Mutating a nanobody against an Exiguobacterium DUF3885 protein

The surface this nanobody covers on its target, a DUF3885 domain-containing protein from Exiguobacterium, is made mostly of loops. It mixes acidic and basic side chains with a few hydrophobic ones. Every structure and outcome here is computed, and none is measured.

Target sequence: MKLERYLQTEFQNVTLFEDSFVGKELSIRLELEKNLYQLKDGSDDINFDYFHSVYEKSIALFEDIFREEEQFYLVTHVRSELNFAQKTATKVFHHLKHKNDKYKMEYKKKVINEEEKIIQYAVLLPSKDALDYRMLIKAICNQDFKDLQPRLRHKYTYYPEVFFVNVDRNIILNIFDDRGCFVLFSDEDELNGFRNVYKDNIFDDTY

Starting nanobody: EVQLVESGGGVVQPGGSLRLSCVASRILIREYVIAWYRQTPGNQRDWLATILYDDHTNYADSVKGRFTVSRDNAKNTVYLQMNSLRPEDTALYYCRDYRYDYWGQGTLVTVSS

Predicted structure:
């Protein structure tokens, strides 16, 4: 099943190439850690209590959304200059547990201006066990803190965006960095159930 | 590519004030962690202040109470307000983006009578 056809069928007006979740009727923004800061007070030192909390909460959220034997797309957007040859594999797919899954990759290029492009890569995985999602989620959360490991930084590309698209539940998760994530639903009852569970972590969108 | 450009440096008397600017291109400064550093010849760059996503700020002890970092998202700019300047504040001042580790070219501040 092609990702684009799936999104058109189950999420009608969604494209992952835009700021798709902000202001969407069936989306929620969550904050991961509300009571700690990324740096220790009075210093430039990493507050590891903050990051350990962020890792625990983001991983638990992923596991609540992605259950046993549920298929999902691992999607990444890699932005770069037009003249950059995309021969180097994005580090996102280093987290696949089975190398043969890369041969199922879908690819789409979008030129976004005269200087830059985004390449979308998508791989349909049979379950969460096909992905080292714990390490990938940590790498997403670490993006603004170069002294943390792991990271997905590549010299010639912007930091990749990552989306997890559960095709059995029709739920899309985008952990955008250590601050939080968006969750997009196709079913209002799923949204309302989720909202009740995570009400203390919901970030109020003023739009 | 992303560029950070510092400005606002100059010559000032001890006790004086200056405001430095860090203007970003091709990124929205509000989505980034930005820090100010300074460097004297032959020495490492010293961290001064950091502004986080929600405008939470941290300061080195040497500048706390004298320097203030702030952000104007409409102008895509981070500021360093420097008050009660001392001769030891004479340095080349840099802003730094933590996601990509971009640095500006620096702006020179000289504090002398």
């Amino acid at each position: 099943m092609k990702l684009e056809r799936y999104l058109q069928t189950e999420f009608q007006n969604v494209t992952l190439f835009e700021d798709s979740f902000v202001g969407k009727e069936l989306s929620i923004r969550l904050e991961l850690e509300k009571n700690l800061y990324q740096l220790k007070d009075g210093s430039d030192d990493i507050n590891f209590d903050y990051f350990h909390s962020v890792y625990e909460k983001s991983i638990a959220l992923f596991e609540d959304i992605f259950r046993e034997e549920e298929q999902f797309y691992l999607v990444t957007h890699v932005r770069s200059e037009l003249n950059f040859a995309q021969k180097t594999a994005t580090k996102v797919f280093h987290h696949l547990k089975h190398k043969n899954d890369k041969y199922k990759m879908e690819y789409k290029k979008k030129v976004i201006n005269e200087e830059e492009k985004i390449i979308q890569y998508a791989v349909l995985l049979p379950s969460k066990d096909a992905l080292d999602y714990r390490m990938l989620i940590k790498a997403i959360c670490n993006q603004d803190f170069k002294d943390l490991q792991p990271r997905l930084r590549h010299k010639y590309t912007y930091y990749p965006e990552v989306f997890f698209v559960n095709v059995d539940r029709n739920i899309i998760l985008n952990i955008f960095d250590d601050r939080g994530c968006f969750v997009l639903f196709s079913d209002e009852d799923e949204l309302n159930g989720f909202r009740n569970v995570y009400k203390d972590n919901i970030f109020d969108d003023t739009y | 590519e992303v560029q950070l450009v510092e400005s606002g440096g100059g010559v000032v008397q001890p006790g004086g004030s200056l405001r430095l600017s860090c203007v970003a291109s091709r990124i929205l400064i509000r989505e980034y962690v930005i820090a100010w550093y300074r460097q004297t010849p032959g020495n490492q760059r010293d961290w001064l202040a950091t502004i986080l996503y929600d405008d939470h700020t941290n300061y080195a002890d040497s500048v706390k109470g004298r320097f203030t970092v702030s952000r104007d998202n409409a102008k895509n700019t981070v500021y360093l307000q420097m008050n009660s300047l001392r001769p030891e504040d004479t340095a080349l001042y840099y802003c730094r983006d933590y996601r990509y580790d971009y640095w500006g070219q620096g702006t020179l501040v000289t504090v002398s009578s």

Residues are numbered sequentially along each chain, without an antibody scheme. At the start, the binder's second recognition loop, CDR2, and nearby framework residues lie along the target loop from Tyr37 to Asp44. CDR3 reaches the target's Gln143 to Lys146 and residues beyond.

Round 1 combines D54E and Y59F in CDR2 with D101I in CDR3, and is predicted to diminish binding. Asp101 rests against target Lys146, whereas Ile101, in a different binding pose, meets target Asp19, Val22 and Phe182. Positions 54 and 59 make little contact in either pose. The new hydrophobic side chain may favor another patch, but no single mutation can be blamed.

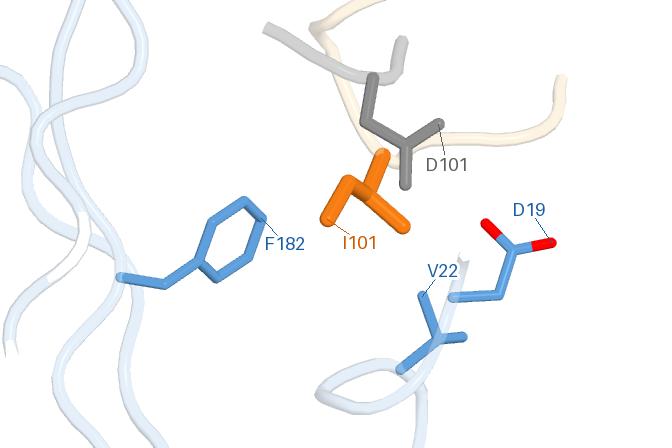
D101I with the old binder laid onto the new pose, showing the old side chain in gray, the new in orange, and target Asp19, Val22 and Phe182 in blue. Here and below, any dashes link polar atoms that lie close in one sampled model; only those that persist from model to model count as bonds in the text.

Round 2, R99E in CDR3, is predicted to diminish binding sharply. Arg99 forms a salt bridge with target Asp144 and hydrogen bonds to target Gln143 and, through its backbone, Arg151. The variant cannot be placed reliably, plausibly because glutamate brings a negative charge up against Asp144.

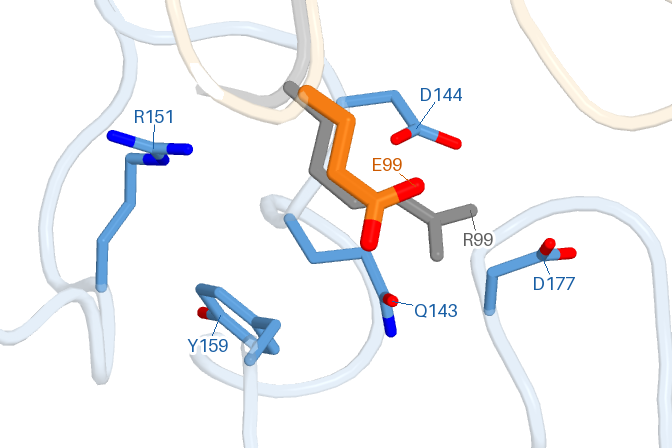
R99E laid onto the earlier pose, with target Gln143, Asp144 and Arg151.

In round 3, Y53E in CDR2 with R96Q and D101E in CDR3 is predicted to be very harmful. Tyr53 lies against target Gln38, Asp144 and Arg179 and hydrogen bonds to Asp144 and Asp178, while binder Arg96 and Asp101 touch target Lys146. No dependable pose remains. A glutamate beside two aspartates is a likely, though unisolated, cause.

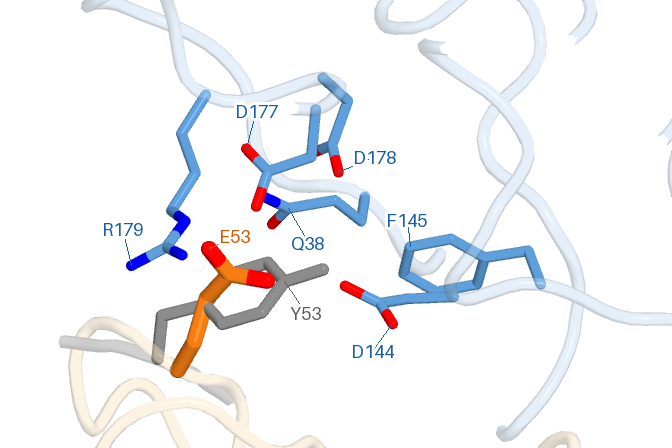
Y53E laid onto the earlier pose, with target Gln38, Asp144, Asp178 and Arg179.

Round 4 brings R26P in CDR1 with D54S and H56Y in CDR2, and is predicted to diminish binding greatly. Proline removes Arg26's salt bridge to target Glu115. Tyr56 leans on target Tyr37 as histidine does, and Ser54 finds no lasting partner. Elsewhere, binder Asn58 gains contacts, but Tyr98 stops packing against target Asp44. Which change matters most is unresolved.

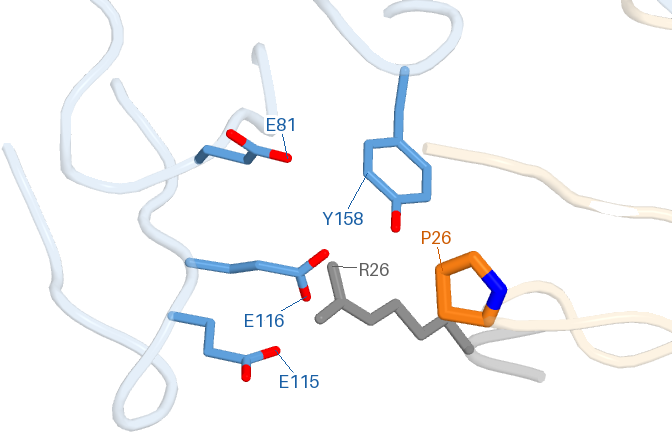
R26P with target Glu81, Glu115, Glu116 and Tyr158.

Round 5, Y100Q in CDR3, is predicted to boost binding. Tyr100 lies against target Arg153, Tyr158 and Tyr159, while glutamine only grazes Lys146 and Arg153. However, binder Tyr98 now reaches target Leu39, and the backbones of Tyr98 and Arg99 hydrogen bond to those of target Lys146 and Asp144, respectively. Losing the ring may let CDR3 settle more closely. This becomes the best design so far.

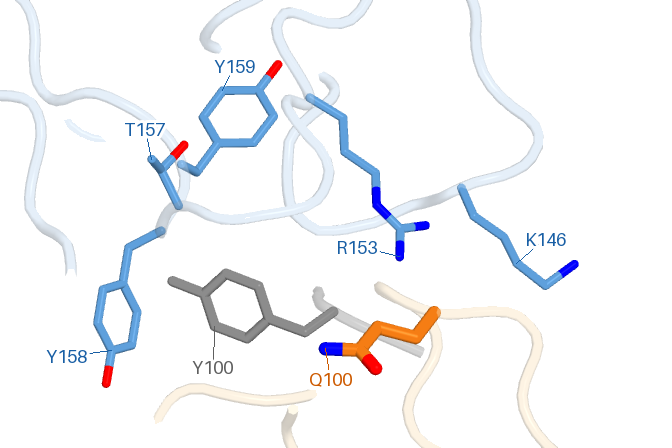
Y100Q with target Lys146, Arg153, Tyr158 and Tyr159.

Round 6 adds L52V and N58H in CDR2 and R96W in CDR3, a set predicted to be very harmful. Leu52 touches target Tyr37 and Leu39, Asn58 hydrogen bonds to the backbone of target Lys40 and Ser43, and Arg96 sits near target Lys146. The variant's placement is uncertain. A shorter residue at 52 and bulkier ones at 58 and 96 could each spoil the fit.

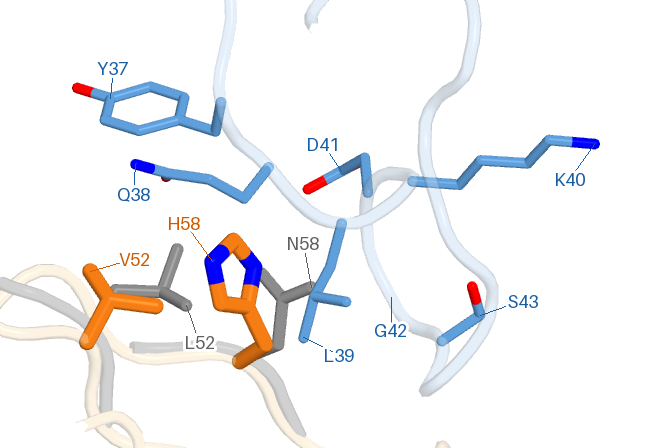
N58H and L52V laid onto the earlier pose, with target Tyr37 through Ser43.

In round 7, Y59N in CDR2 with Y98R and R99L in CDR3 is predicted to be harmful. Arg98 gains a salt bridge to target Asp44 but lacks tyrosine's contact with Leu39 and backbone bond to Lys146. Leu99 still touches target Asp144 without the backbone bond, and position 59 stays peripheral. The lost backbone pairing may outweigh the new salt bridge.

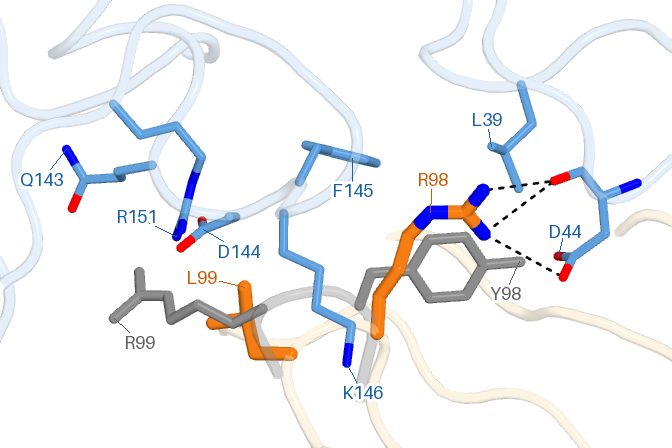
Y98R and R99L with target Leu39, Asp44, Asp144, Phe145 and Lys146.

Round 8, Y53F alone, is predicted to be harmless, with no clear gain. Phenylalanine keeps the ring against target Gln38, Asp144 and Arg179 and gives up the hydrogen bond to Asp144, so the hydroxyl appears dispensable. The best design so far is unchanged.

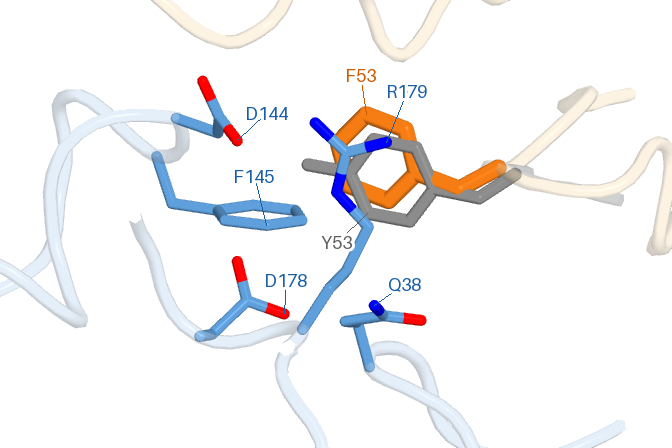
Y53F with target Gln38, Asp144 and Arg179.

Round 9, Y98H alone, is predicted to leave binding about the same. Histidine loses target Leu39 but preserves the hydrogen bond to Asp44, the contact with Phe145 and the backbone bond to Lys146. Binder Thr50 also gains a hydrogen bond to target Asp44. The smaller ring seems an even trade and is not adopted here.

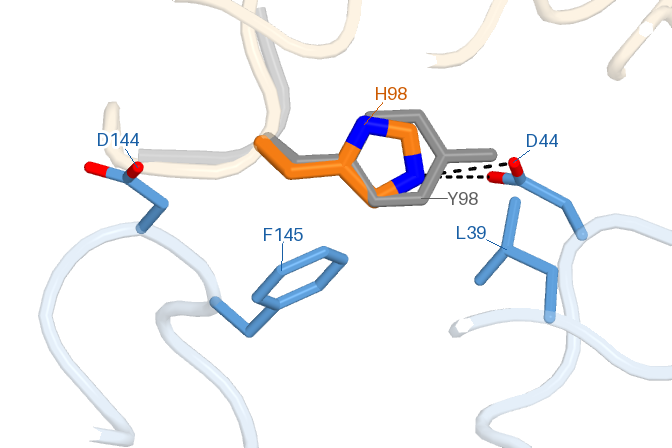
Y98H with target Leu39, Asp44, Asp144 and Phe145.

Round 10 joins Y53F and Y98H with R99K, and is predicted to boost binding. Phe53 adds target Phe145 to its neighbors, His98 and Thr50 both hydrogen bond to target Asp44, and Lys99 forms a salt bridge with target Asp144. Since the first two mutations are neutral separately, the gain may come from lysine or from the combination. All three join Y100Q in the best design so far.

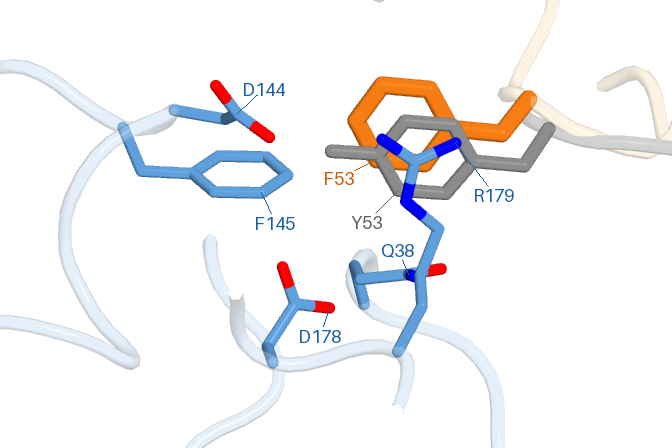
Y53F with target Gln38, Asp144, Phe145 and Arg179.

In round 11, F53D is predicted to diminish binding severely. The ring lying among target Gln38, Asp144, Phe145 and Arg179 gives way to a short acid, and no trustworthy pose emerges. As with Y53E, repulsion from target Asp144 and Asp178 is a reasonable inference.

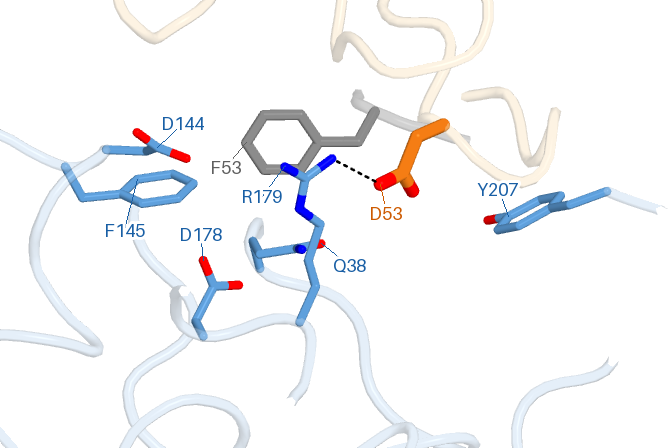
F53D laid onto the earlier pose, with target Asp144, Phe145, Asp178 and Arg179.

Round 12 changes CDR3 with R96Y, D101G and Y102F, together predicted to be helpful. Tyr96 removes a positive charge near target Lys146, and Gly101 gives up aspartate's packing against that lysine. Both only brush it, while Phe102 brushes target Arg153 where tyrosine has no stable contact. Relief of charge repulsion could explain the gain, though R96Y is not tested alone. All three are carried forward.

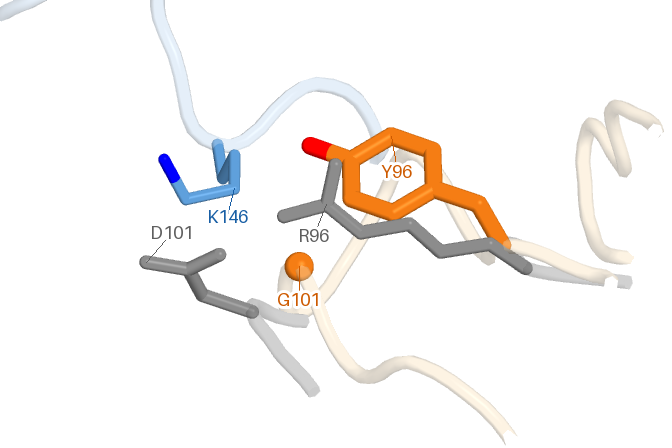
R96Y and D101G with target Lys146.

Round 13, K99N, is predicted to be very harmful. Lys99 holds target Asp144 through packing, a salt bridge and a backbone hydrogen bond, and its backbone also bonds to target Arg151. With asparagine, the binder has no reliable placement. The short, neutral side chain probably lacks both the reach and the charge that suit this site.

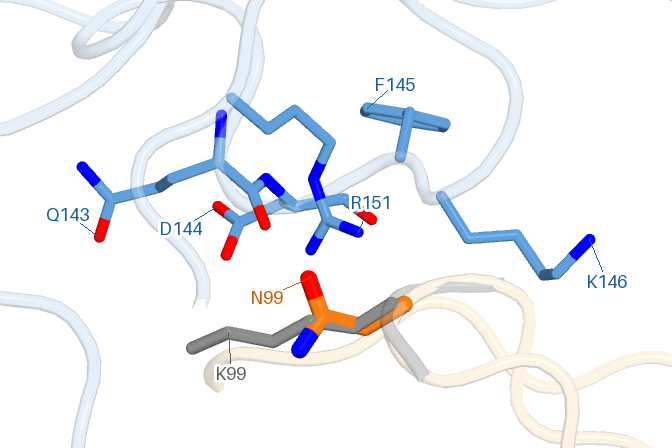
K99N laid onto the earlier pose, with target Gln143, Asp144 and Arg151.

In round 14, F53L, Y59F and G101A are predicted to diminish binding greatly. Leu53 keeps target Arg179 but loses Gln38, Asp144 and Phe145. Ala101 presses on target Lys146, Phe59 remains marginal, and binder Asn58 loses its packing against target Gly42. Leucine may fit poorly, or the added methyl at 101 may disturb CDR3.

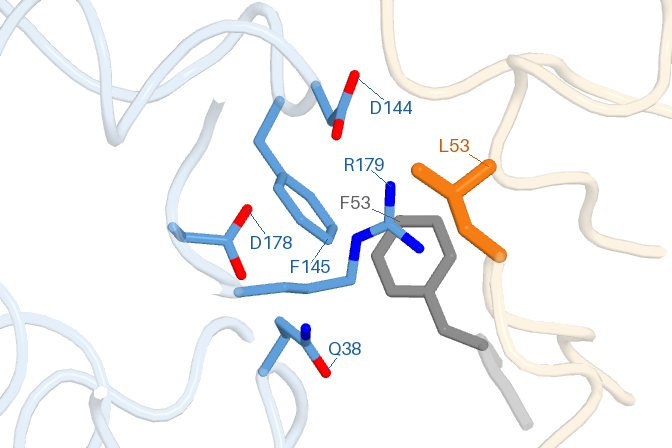
F53L with target Gln38, Asp144, Phe145 and Arg179.

Round 15, T50R in CDR2, is predicted to be harmful. Threonine touches target Leu39 and hydrogen bonds to Asp44. Arginine keeps Leu39, forms a salt bridge with Asp44 and bonds to the backbone of Lys40 and Ser43. Some neighbors gain contacts too, but binder Leu52 loses target Leu39, Phe53 loses target Gln38, and Asn58 loses its bond to target Lys40. The long side chain seems to displace an already good fit.

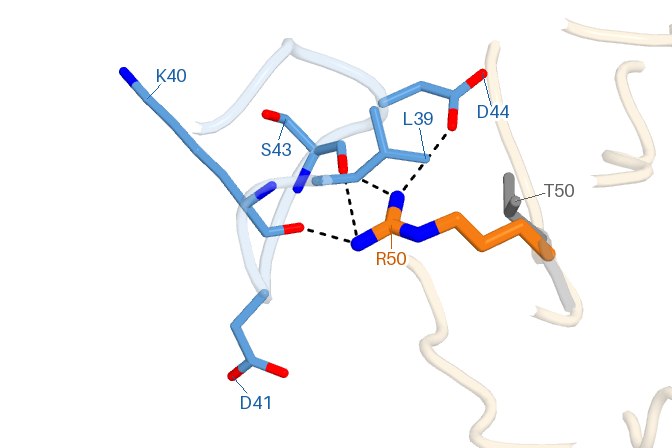
T50R with target Leu39, Lys40, Ser43 and Asp44.

In round 16, H98K is predicted to diminish binding. Lysine retains histidine's packing, reaches target Leu39 and forms a salt bridge with Asp44. Meanwhile binder Lys99 loses its backbone bond to target Asp144, and Phe53 and Asn58 slip from target Gln38 and Gly42, respectively. As with arginine here, pairing with Asp44 appears to come at the expense of nearby contacts.

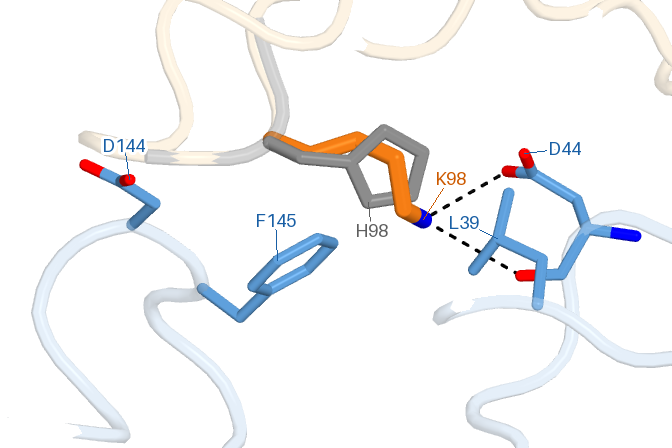
H98K with target Leu39, Asp44, Asp144 and Phe145.

Round 17, F53Q, is predicted to be harmless but no improvement. Of the ring's packing partners, glutamine keeps only target Arg179, and it adds a hydrogen bond to Asp144. That bond, which leucine cannot make, may offset the lost packing, so a ring is not essential. The best design so far retains Phe53.

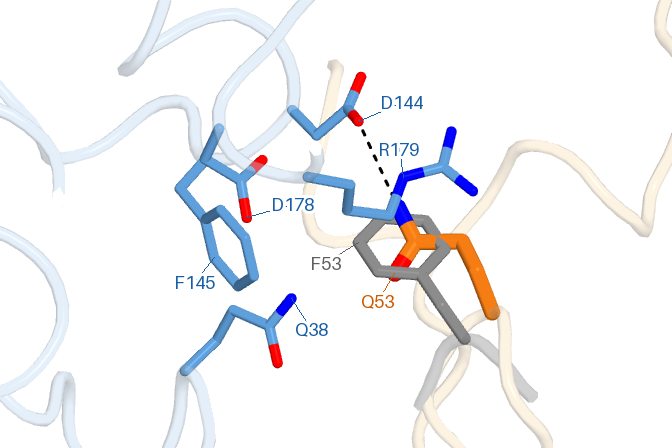
F53Q with target Gln38, Asp144, Phe145 and Arg179.

Round 18, Y59F alone, is predicted to leave binding essentially unchanged and is not kept. Either ring only skims target Gly42. This suggests that the loss in round 14, and perhaps in round 1, comes from the accompanying mutations.

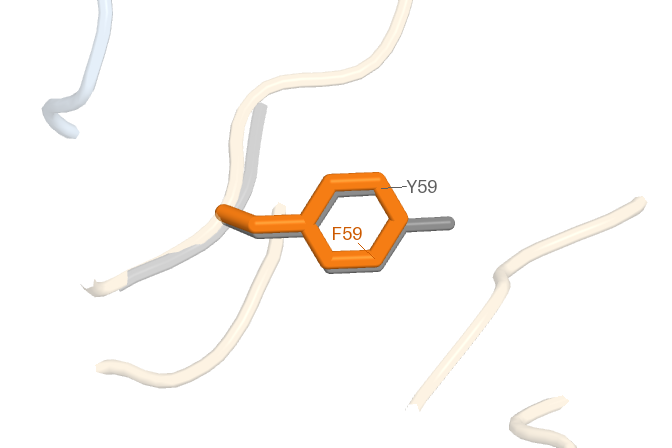
Y59F, with no target residue near enough to be drawn.

The best design overall comes from round 12 and carries Y53F, R96Y, Y98H, R99K, Y100Q, D101G and Y102F. It is predicted to bind far better than the start, with a confidently modelled interface.

Final nanobody: EVQLVESGGGVVQPGGSLRLSCVASRILIREYVIAWYRQTPGNQRDWLATILFDDHTNYADSVKGRFTVSRDNAKNTVYLQMNSLRPEDTALYYCYDHKQGFWGQGTLVTVSS

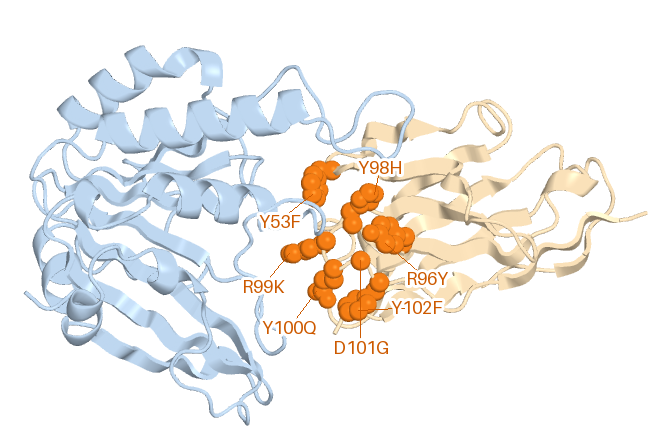
The whole final complex, with the target pale blue, the binder pale orange and side chains that differ from the start as orange spheres.

The predictions favor a binder that holds two stretches of this target together. Along target Tyr37 to Asp44, binder Trp47, Leu52 and His56 supply packing, and Asn58 bonds to the backbone. Target Asp44 is best served by neutral hydrogen bond donors: the binder's own Tyr37, a compact Thr50, and histidine or tyrosine at 98. Around target Asp144 to Lys146, the favored arrangement has binder Val33 against Phe145, backbone pairing from positions 98 and 99, and a long positive side chain at 99. Binder position 53 accepts an aromatic ring or a glutamine able to bond to target Asp144. At the edge, glutamine is preferred to tyrosine at 100, and uncharged Tyr96 with Gly101 and Phe102 is favored as a set.

The predictions argue against acids at 53 or 99, asparagine at 99, and long positive residues at 50 or 98, where a new salt bridge to target Asp44 comes with lost contacts nearby.